Student: The target is a ferrous iron transporter FeoA-like domain-containing protein from Thermococci.

Target sequence: MLKLSDFIPLTMLREGETGVVVDIQSGVNARGKLLSMGITPGVRVRMIKSRKPGPVIIGIGSSKIALGWGIASKIIVRRE

Starting antibody Fv: VH: EVQLQQSGAELVRAGSSVKMSCKASGYTSTNTYMNWVKQRPGQGLEWIGYIYTKKGETKYNEKFKGKTTLTVDKSSSTAYMQLRSLTSEDSAVYFCARPRRPELLALFHYWGQGTTLTVSS VL: DIQMTQTTSSLSASLGDRVTISCRASQDIDIHLNWYQQKPDGTVKLLIYYAAILQSGVPSRFSGSGSGTDYSLTISNLEQEDIATYFCQQFYDLPATFGGGTKLEIK

The two are predicted to dock like this:
């Protein structure tokens, strides 16, 4: 059975934690931009820096990506 | 884009059964947790349970076990709720509701318009 | 089961007012909280999810806040179309549970 509490906005990951992208609850243009950065369902992301409120920096493999807080809050991950 | 169309209002006698429907249409209507919610007049909302439309797996709020049977017809993208042994306590509006993604099963992004059930003596 | 409490069952306010609707959970629900609007015709729509994220198409005069057990919905610059009943709902664990609702009327 799915444990609902494991699914959180990306902005809720603590620094050093990882999560797997489940859903992106934004408009078509924003989803397309995130896809071009390698952010799509199934991708593992690592939280590098989180300053509330403010931009977050996440890691995908060796790459670092900065996201605005608003966009990041609409990315739902399963925390690991 | 996803639309949930529920069957029409029902007026039924106490002691009988009723079966109502929720038909999904639109872009991503397959493989979801279809949830059902009860609202008695002037009252809050109660979660009844769900059916996972891919496999027919159900989970019920303990309060509604024995009262409610959830089923799905995958070919028509239609979920059904049957209520049995009707009493006046079953008079309510019943909603179907579902998430955008199955993983978020109780985050109700989409709602049907509701089906009003009136149980007469 | 997680109980959700909205202590204010009805609220009357004037156009242009700012109103705040409270919701309390019986345990920490870690921002797994949604707000729904039910219009007088009975239709229900999602307003806010994960306590503070606005659903697409919802006017920016709606906002949500809270953490742990205490959550609130704020409507600024109240408009006639905001006449509705507002429900909070936790989705931290099953069974999903709702607050009793707060009916908003405009004088």
């Amino acid at each position: 059975m799915l444990k609902l509490s494991d699914f959180i906005p990306l902005t809720m990951l603590r620094e050093g934690e990882t999560g797997v992208v489940v859903d992106i609850q934004s408009g078509v243009n924003a989803r397309g931009k995130l896809l071009s950065m390698g952010i799509t369902p199934g991708v593992r992301v690592r939280m590098i820096k989180s300053r509330k409120p403010g931009p977050v920096i996440i890691g995908i493999g060796s790459s670092k990506i900065a996201l605005g807080w608003g966009i990041a809050s609409k990315i739902i991950v399963r925390r690991e | 884009e996803v639309q949930l169309q529920q069957s029409g209002a029902e007026l039924v006698r106490a002691g009988s059964s009723v079966k109502m429907s929720c038909k999904a249409s639109g872009y991503t209507s397959t493989n979801t947790y279809m949830n059902w919610v009860k609202q008695r007049p002037g009252q809050g909302l109660e979660w009844i349970g769900y059916i996972y439309t891919k496999k027919g797996e159900t989970k019920y709020n303990e309060k509604f076990k024995g009262k409610t049977t959830l089923t799905v017809d995958k070919s028509s993208s239609t979920a059904y709720m049957q209520l049995r042994s009707l009493t006046s306590e079953d008079s309510a509006v019943y909603f179907c509701a579902r998430p955008r993604r199955p993983e978020l099963l109780a985050l109700f992004h989409y709602w049907g318009q509701g089906t009003t059930l009136t149980v007469s003596s | 089961d997680i109980q959700m409490t909205q202590t204010t069952s009805s609220l009357s306010a004037s156009l242009g007012d700012r109103v705040t609707i409270s919701c309390r959970a019986s345990q920490d629900i870690d921002i797994h909280l949604n707000w729904y609007q039910q219009k007088p015709d009975g239709t229900v729509k999602l307003l806010i999810y994960y306590a503070a994220i606005l659903q697409s198409g919802v006017p920016s005069r709606f906002s949500g806040s809270g953490s742990g057990t205490d959550y609130s919905l704020t409507i600024s610059n109240l408009e006639q179309e905001d006449i509705a009943t507002y429900f909070c709902q936790q989705f931290y664990d099953l069974p999903a549970t709702f607050g009793g609702g707060t009916k908003l009327e405009i004088k």

Tutor: The structures and outcomes we discuss come from a structural model, so they are plausible but unverified predictions.

Student: Numbering each chain sequentially, VH Leu104 in CDR-H3 rests against the target's Phe7 and Ile76. Does Leu104Trp cost us any binding?

Tutor: Yes, predicted binding drops sharply, and the model cannot place the variant reliably. The bulky indole probably doesn't fit where leucine meets these hydrophobic strand residues.

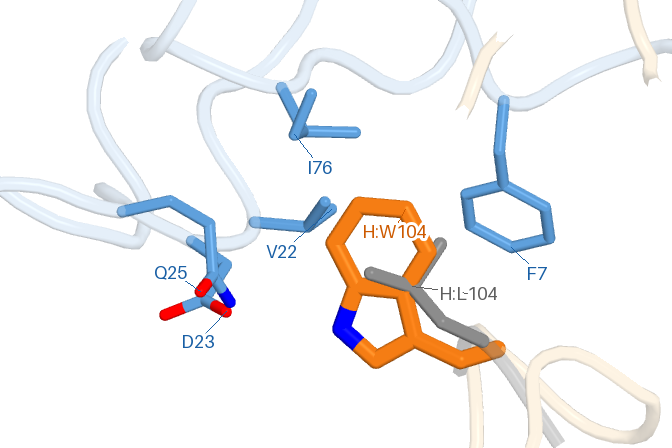
VH Leu104Trp near the target's Phe7 and Ile76, with the old side chain gray, the new one orange and target residues blue. Each close-up shows one of several predicted models, with close polar atoms joined by dashes; the text follows the consensus of the predictions, so the two can differ.

Student: VL Ile53 in CDR-L2 touches the target's Pro9 and Ser73. Does Ile53Ser retain, exceed or fall short of the baseline's binding?

Tutor: It is predicted to fall short, with no trustworthy binding mode. Small, polar serine presumably gives up useful nonpolar contact.

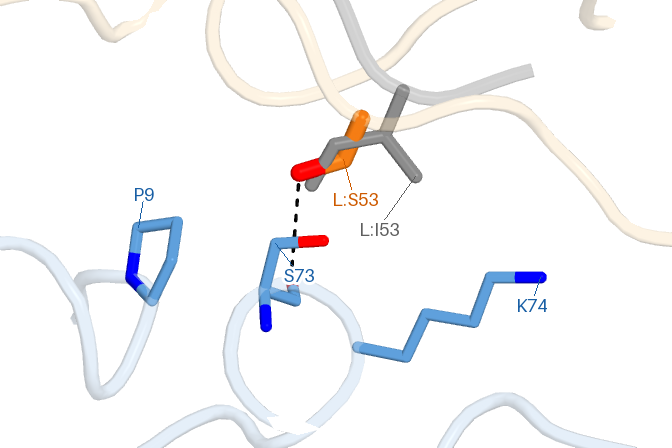
VL Ile53Ser beside the target's Pro9, Ser73 and Lys74.

Student: VL His32 in CDR-L1 hydrogen-bonds to the target backbone at Leu4 and Phe7 and lies against Ser5. Does His32Ile leave binding unchanged?

Tutor: No, computed binding goes down, and the placement becomes uncertain. Isoleucine's side chain cannot hydrogen-bond, which may leave that backbone without a partner.

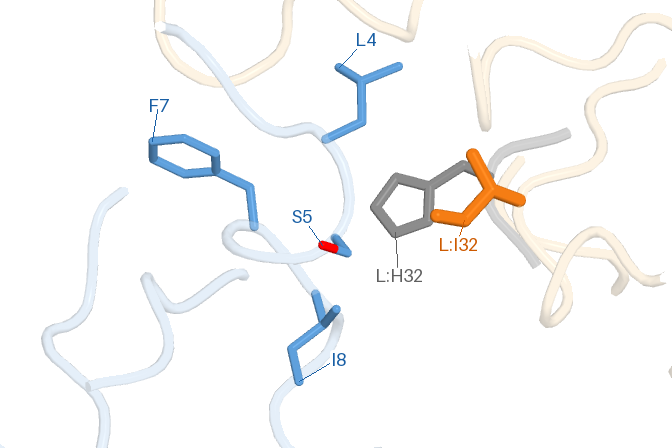
VL His32Ile with the target's Leu4, Ser5 and Phe7.

Student: VH Arg101 in CDR-H3 hydrogen-bonds to the target's Val22 backbone and leans on Asp23. Is Arg101Val an upgrade or a downgrade?

Tutor: A predicted upgrade, and it becomes the baseline. Valine still touches Asp23, though the Val22 bond goes, as does one from VH His109 to the target's Gln25. The contacts don't explain the gain; perhaps a compact, branched residue steadies the loop.

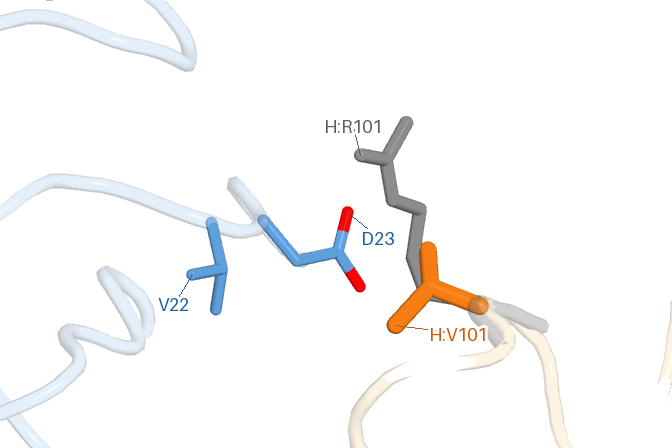
VH Arg101Val next to the target's Val22 and Asp23.

Student: VH Tyr52 in CDR-H2 has no lasting contact with the target. How would the binder fare with Tyr52Asn?

Tutor: Likely on par with the baseline in the model, so tyrosine stays. Asparagine makes no steady contact either, suggesting this position lies outside the interface.

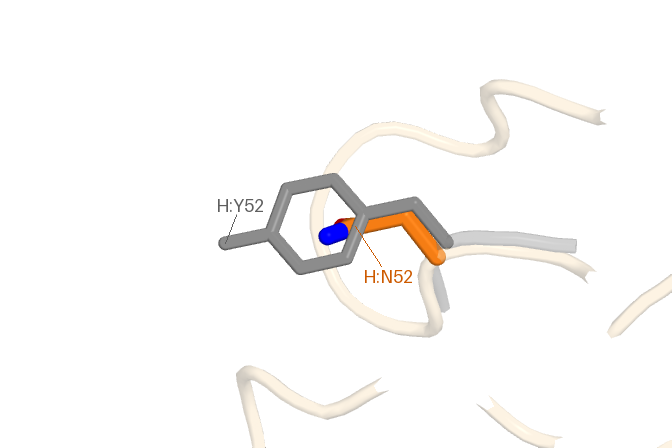
VH Tyr52Asn, with no target residue close enough to draw.

Student: VL Tyr50 in CDR-L2 hydrogen-bonds to the target's Phe7 backbone and covers Phe7, Ile8, Pro9 and Ile76. Would ordering Tyr50Asn give me a better binder?

Tutor: No, a predicted equivalent, and the baseline stands. Asparagine touches only Pro9, while the VH His109 bond to Gln25 returns. That might compensate, but it is unclear why losing so much contact costs so little.

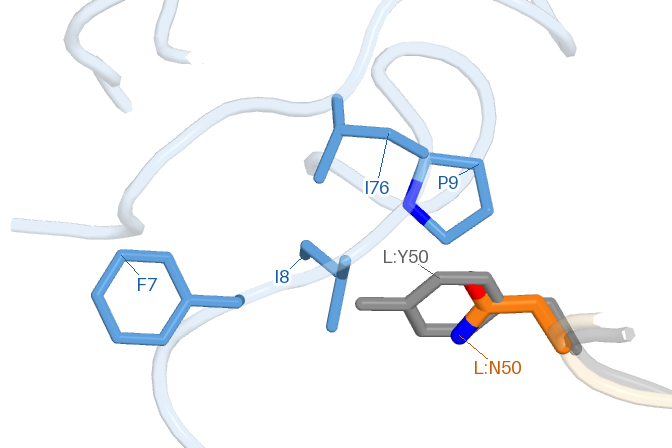
VL Tyr50Asn with the target's Phe7, Ile8, Pro9 and Ile76.

Student: Back to VL His32, with its backbone bonds to the target's Leu4 and Phe7. Does His32Arg cost us binding?

Tutor: Yes, binding is predicted to weaken. Arginine bonds to the backbone at Ser5 and Phe7, VH Arg100 settles against Asp23, and VH His109 regains Gln25. However, VL Asp30 loses its salt bridge to Arg79, and VL Tyr92 and Leu94 leave Ser5 and Leu4. Taken with isoleucine, this suggests the site needs both hydrogen bonding and a compact shape.

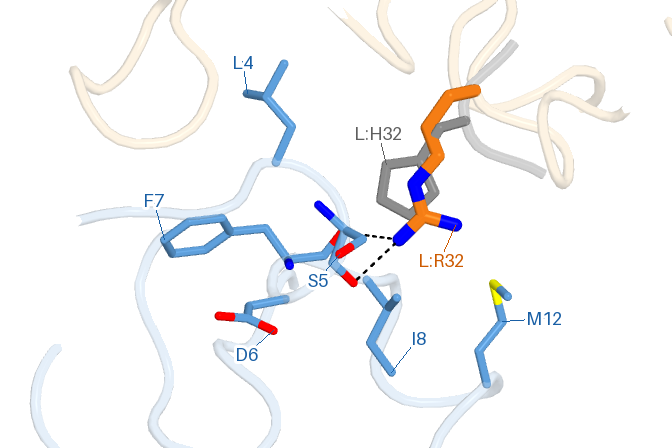
VL His32Arg among the target's Leu4, Ser5, Phe7 and Met12.

Student: VL Tyr92 in CDR-L3 sits against Ser5, in a target helix. Does Tyr92Gln retain, exceed or fall short of the baseline?

Tutor: It falls short in the prediction. Glutamine only grazes Leu4 and Ser5, so the broad ring probably supplies packing that a flexible amide cannot.

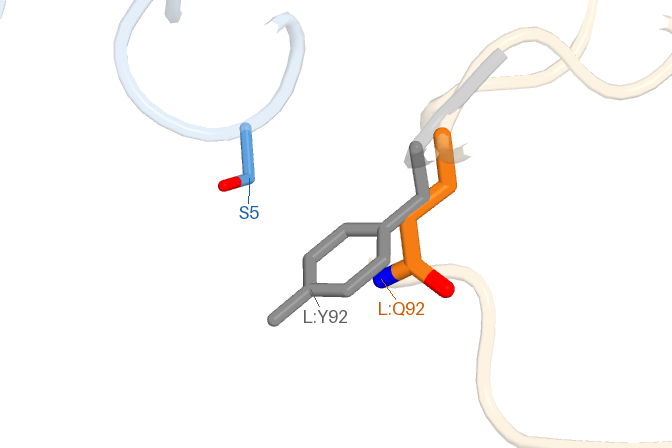
VL Tyr92Gln beside the target's Ser5.

Student: VH Glu103 in CDR-H3 lies against the target's Phe7. Does Glu103Arg leave binding unchanged?

Tutor: No, modelled binding goes down. Arginine contacts Phe7 and Val22 but brings its positive charge near the target's Arg78. Repulsion likely outweighs the added packing.

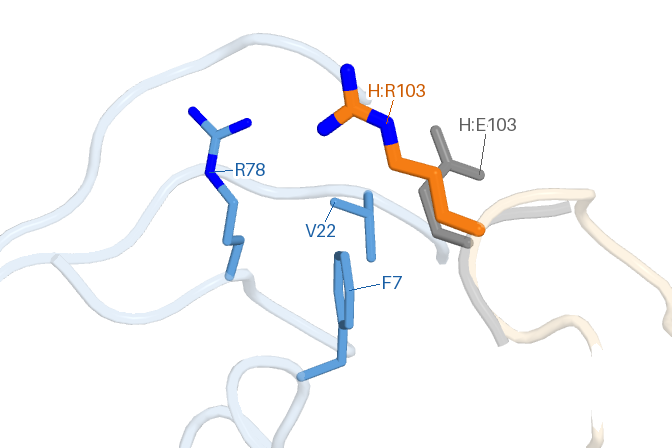
VH Glu103Arg near the target's Phe7, Val22 and Arg78.

Student: VL Ile53 currently touches the target's Pro9, Ser73 and Lys74. Is Ile53Val an upgrade or a downgrade?

Tutor: Neither; it is a predicted sideways move, so isoleucine stays. Valine loses Pro9 but keeps Ser73 and Lys74, and the VH His109 bond to Gln25 reappears. Given serine's result, a branched nonpolar side chain seems to matter more than its exact length.

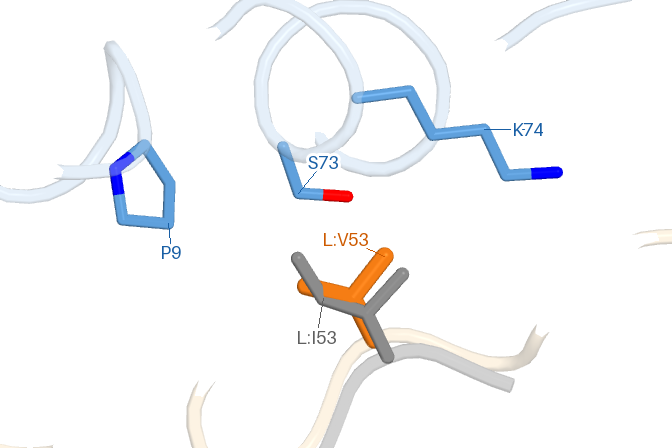
VL Ile53Val with the target's Pro9, Ser73 and Lys74.

Student: VL Ile31 in CDR-L1 meets the target's Pro9 and Met12. How would Ile31Phe fare?

Tutor: The model puts it about level with the baseline, which we keep. Phenylalanine touches only Met12, where its larger hydrophobic surface may make up for leaving Pro9.

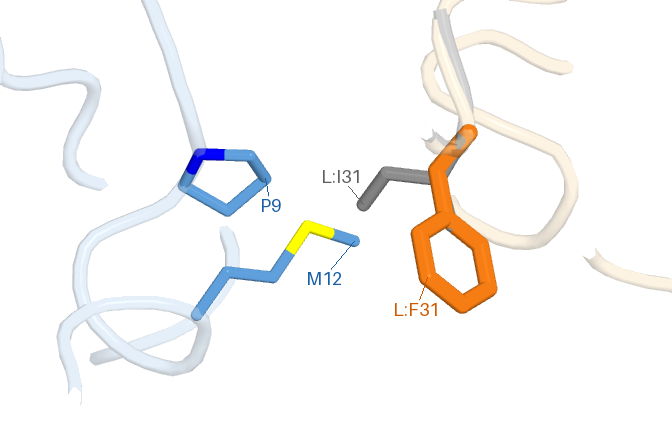
VL Ile31Phe next to the target's Pro9 and Met12.

Student: VL Phe91 in CDR-L3 just brushes the target's Leu4. Would ordering Phe91Leu give me a better binder?

Tutor: Yes, a better one by prediction, and it is our new baseline. Leucine also just brushes Leu4, and VL His32 loses its bond to that residue's backbone. Direct contacts offer no explanation, though a smaller side chain might let the neighbouring loops settle better.

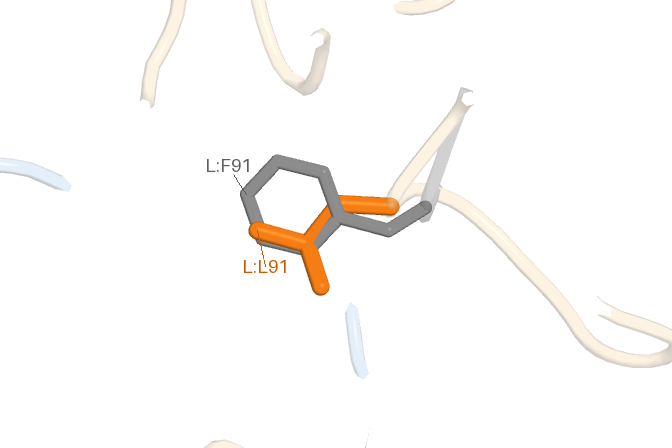
VL Phe91Leu, with no target residue near enough to be shown.

Student: VL Asp30 in CDR-L1 now only skims the target's Met12 and Arg79. Does Asp30Gly cost us anything?

Tutor: No, predicted binding holds, and the baseline is unchanged. Glycine makes no steady contact, so aspartate apparently contributes little by this stage.

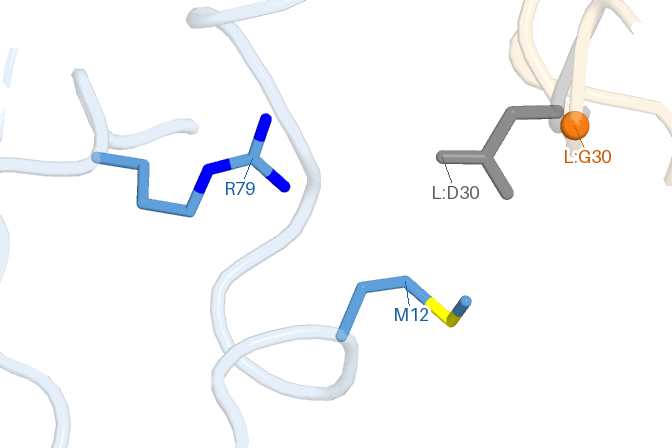
VL Asp30Gly near the target's Met12 and Arg79.

Student: VL Tyr49, a framework residue, both hydrogen-bonds to and presses against Gln25 in a target loop. Does Tyr49Thr retain, exceed or fall short of the baseline?

Tutor: It is predicted to exceed it, and we carry it forward. Threonine keeps the hydrogen bond without the packing, and VH Leu104 gains contact with the target's Asp23. Removing the ring may let CDR-H3 sit closer.

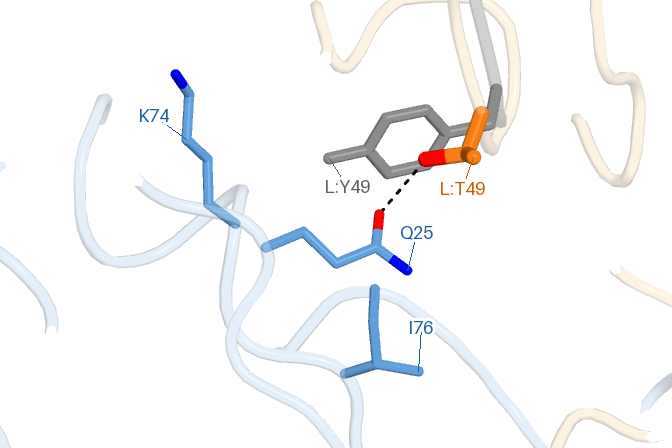
VL Tyr49Thr with the target's Gln25, Lys74 and Ile76.

Student: VL Tyr50 still bonds to the target's Phe7 backbone and covers Phe7, Pro9 and Ile76. Does Tyr50Ile leave binding unchanged?

Tutor: No, computed binding falls steeply, and no reliable complex emerges. Since asparagine was tolerated, losing the ring alone is an unlikely explanation. A branched, wholly nonpolar residue may suit the nearby backbone poorly, although the baseline has also changed since that swap.

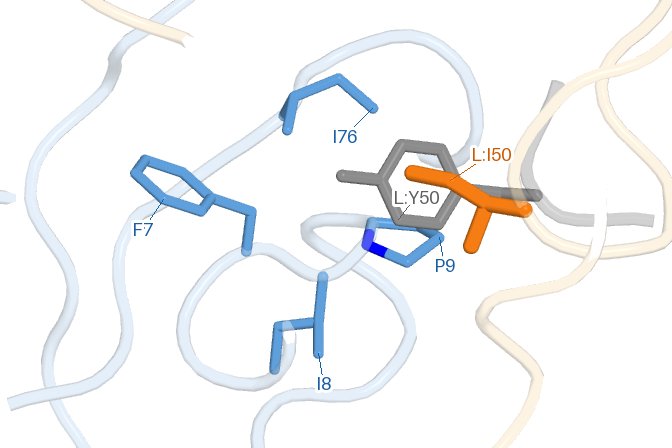
VL Tyr50Ile among the target's Phe7, Ile8, Pro9 and Ile76.

Student: Which design comes out best overall?

Tutor: The one combining VH Arg101Val, VL Phe91Leu and VL Tyr49Thr. It is predicted to bind far better than the start, with a confidently modelled interface.

Its sequence is: VH: EVQLQQSGAELVRAGSSVKMSCKASGYTSTNTYMNWVKQRPGQGLEWIGYIYTKKGETKYNEKFKGKTTLTVDKSSSTAYMQLRSLTSEDSAVYFCARPRVPELLALFHYWGQGTTLTVSS VL: DIQMTQTTSSLSASLGDRVTISCRASQDIDIHLNWYQQKPDGTVKLLITYAAILQSGVPSRFSGSGSGTDYSLTISNLEQEDIATYFCQQLYDLPATFGGGTKLEIK

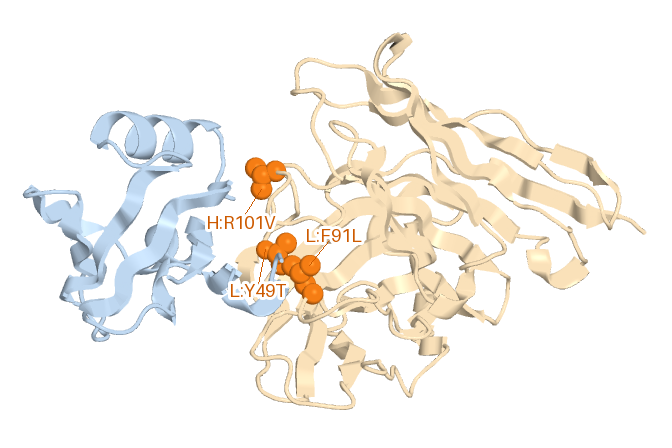
The final complex, with the target pale blue, the binder pale orange and side chains that differ from the start as orange spheres.

Student: So what does this target want from a binder?

Tutor: The predictions favor close-fitting cover of its Phe7, Pro9 and Ile76 patch, with leucine at VH 104 and tyrosine at VL 50, where asparagine was also tolerated. They favor histidine at VL 32 for the Phe7 backbone, a ring at VL 92 against Ser5, and isoleucine or valine at VL 53 beside Lys74. VL 31 accepts isoleucine or phenylalanine near Met12.

Smaller residues do better at three positions: valine at VH 101, leucine at VL 91 and threonine at VL 49, which still bonds to Gln25. The final model also has VH Arg100 salt-bridged to Asp23, VL Gln55 bonded to Gln25, and VH Leu105 and VL Leu94 against Leu4, though no swap tests these.

The predictions argue against tryptophan at VH 104, positive charge at VH 103 near the target's Arg78, isoleucine at VL 50, serine at VL 53, glutamine at VL 92, and either isoleucine or arginine at VL 32.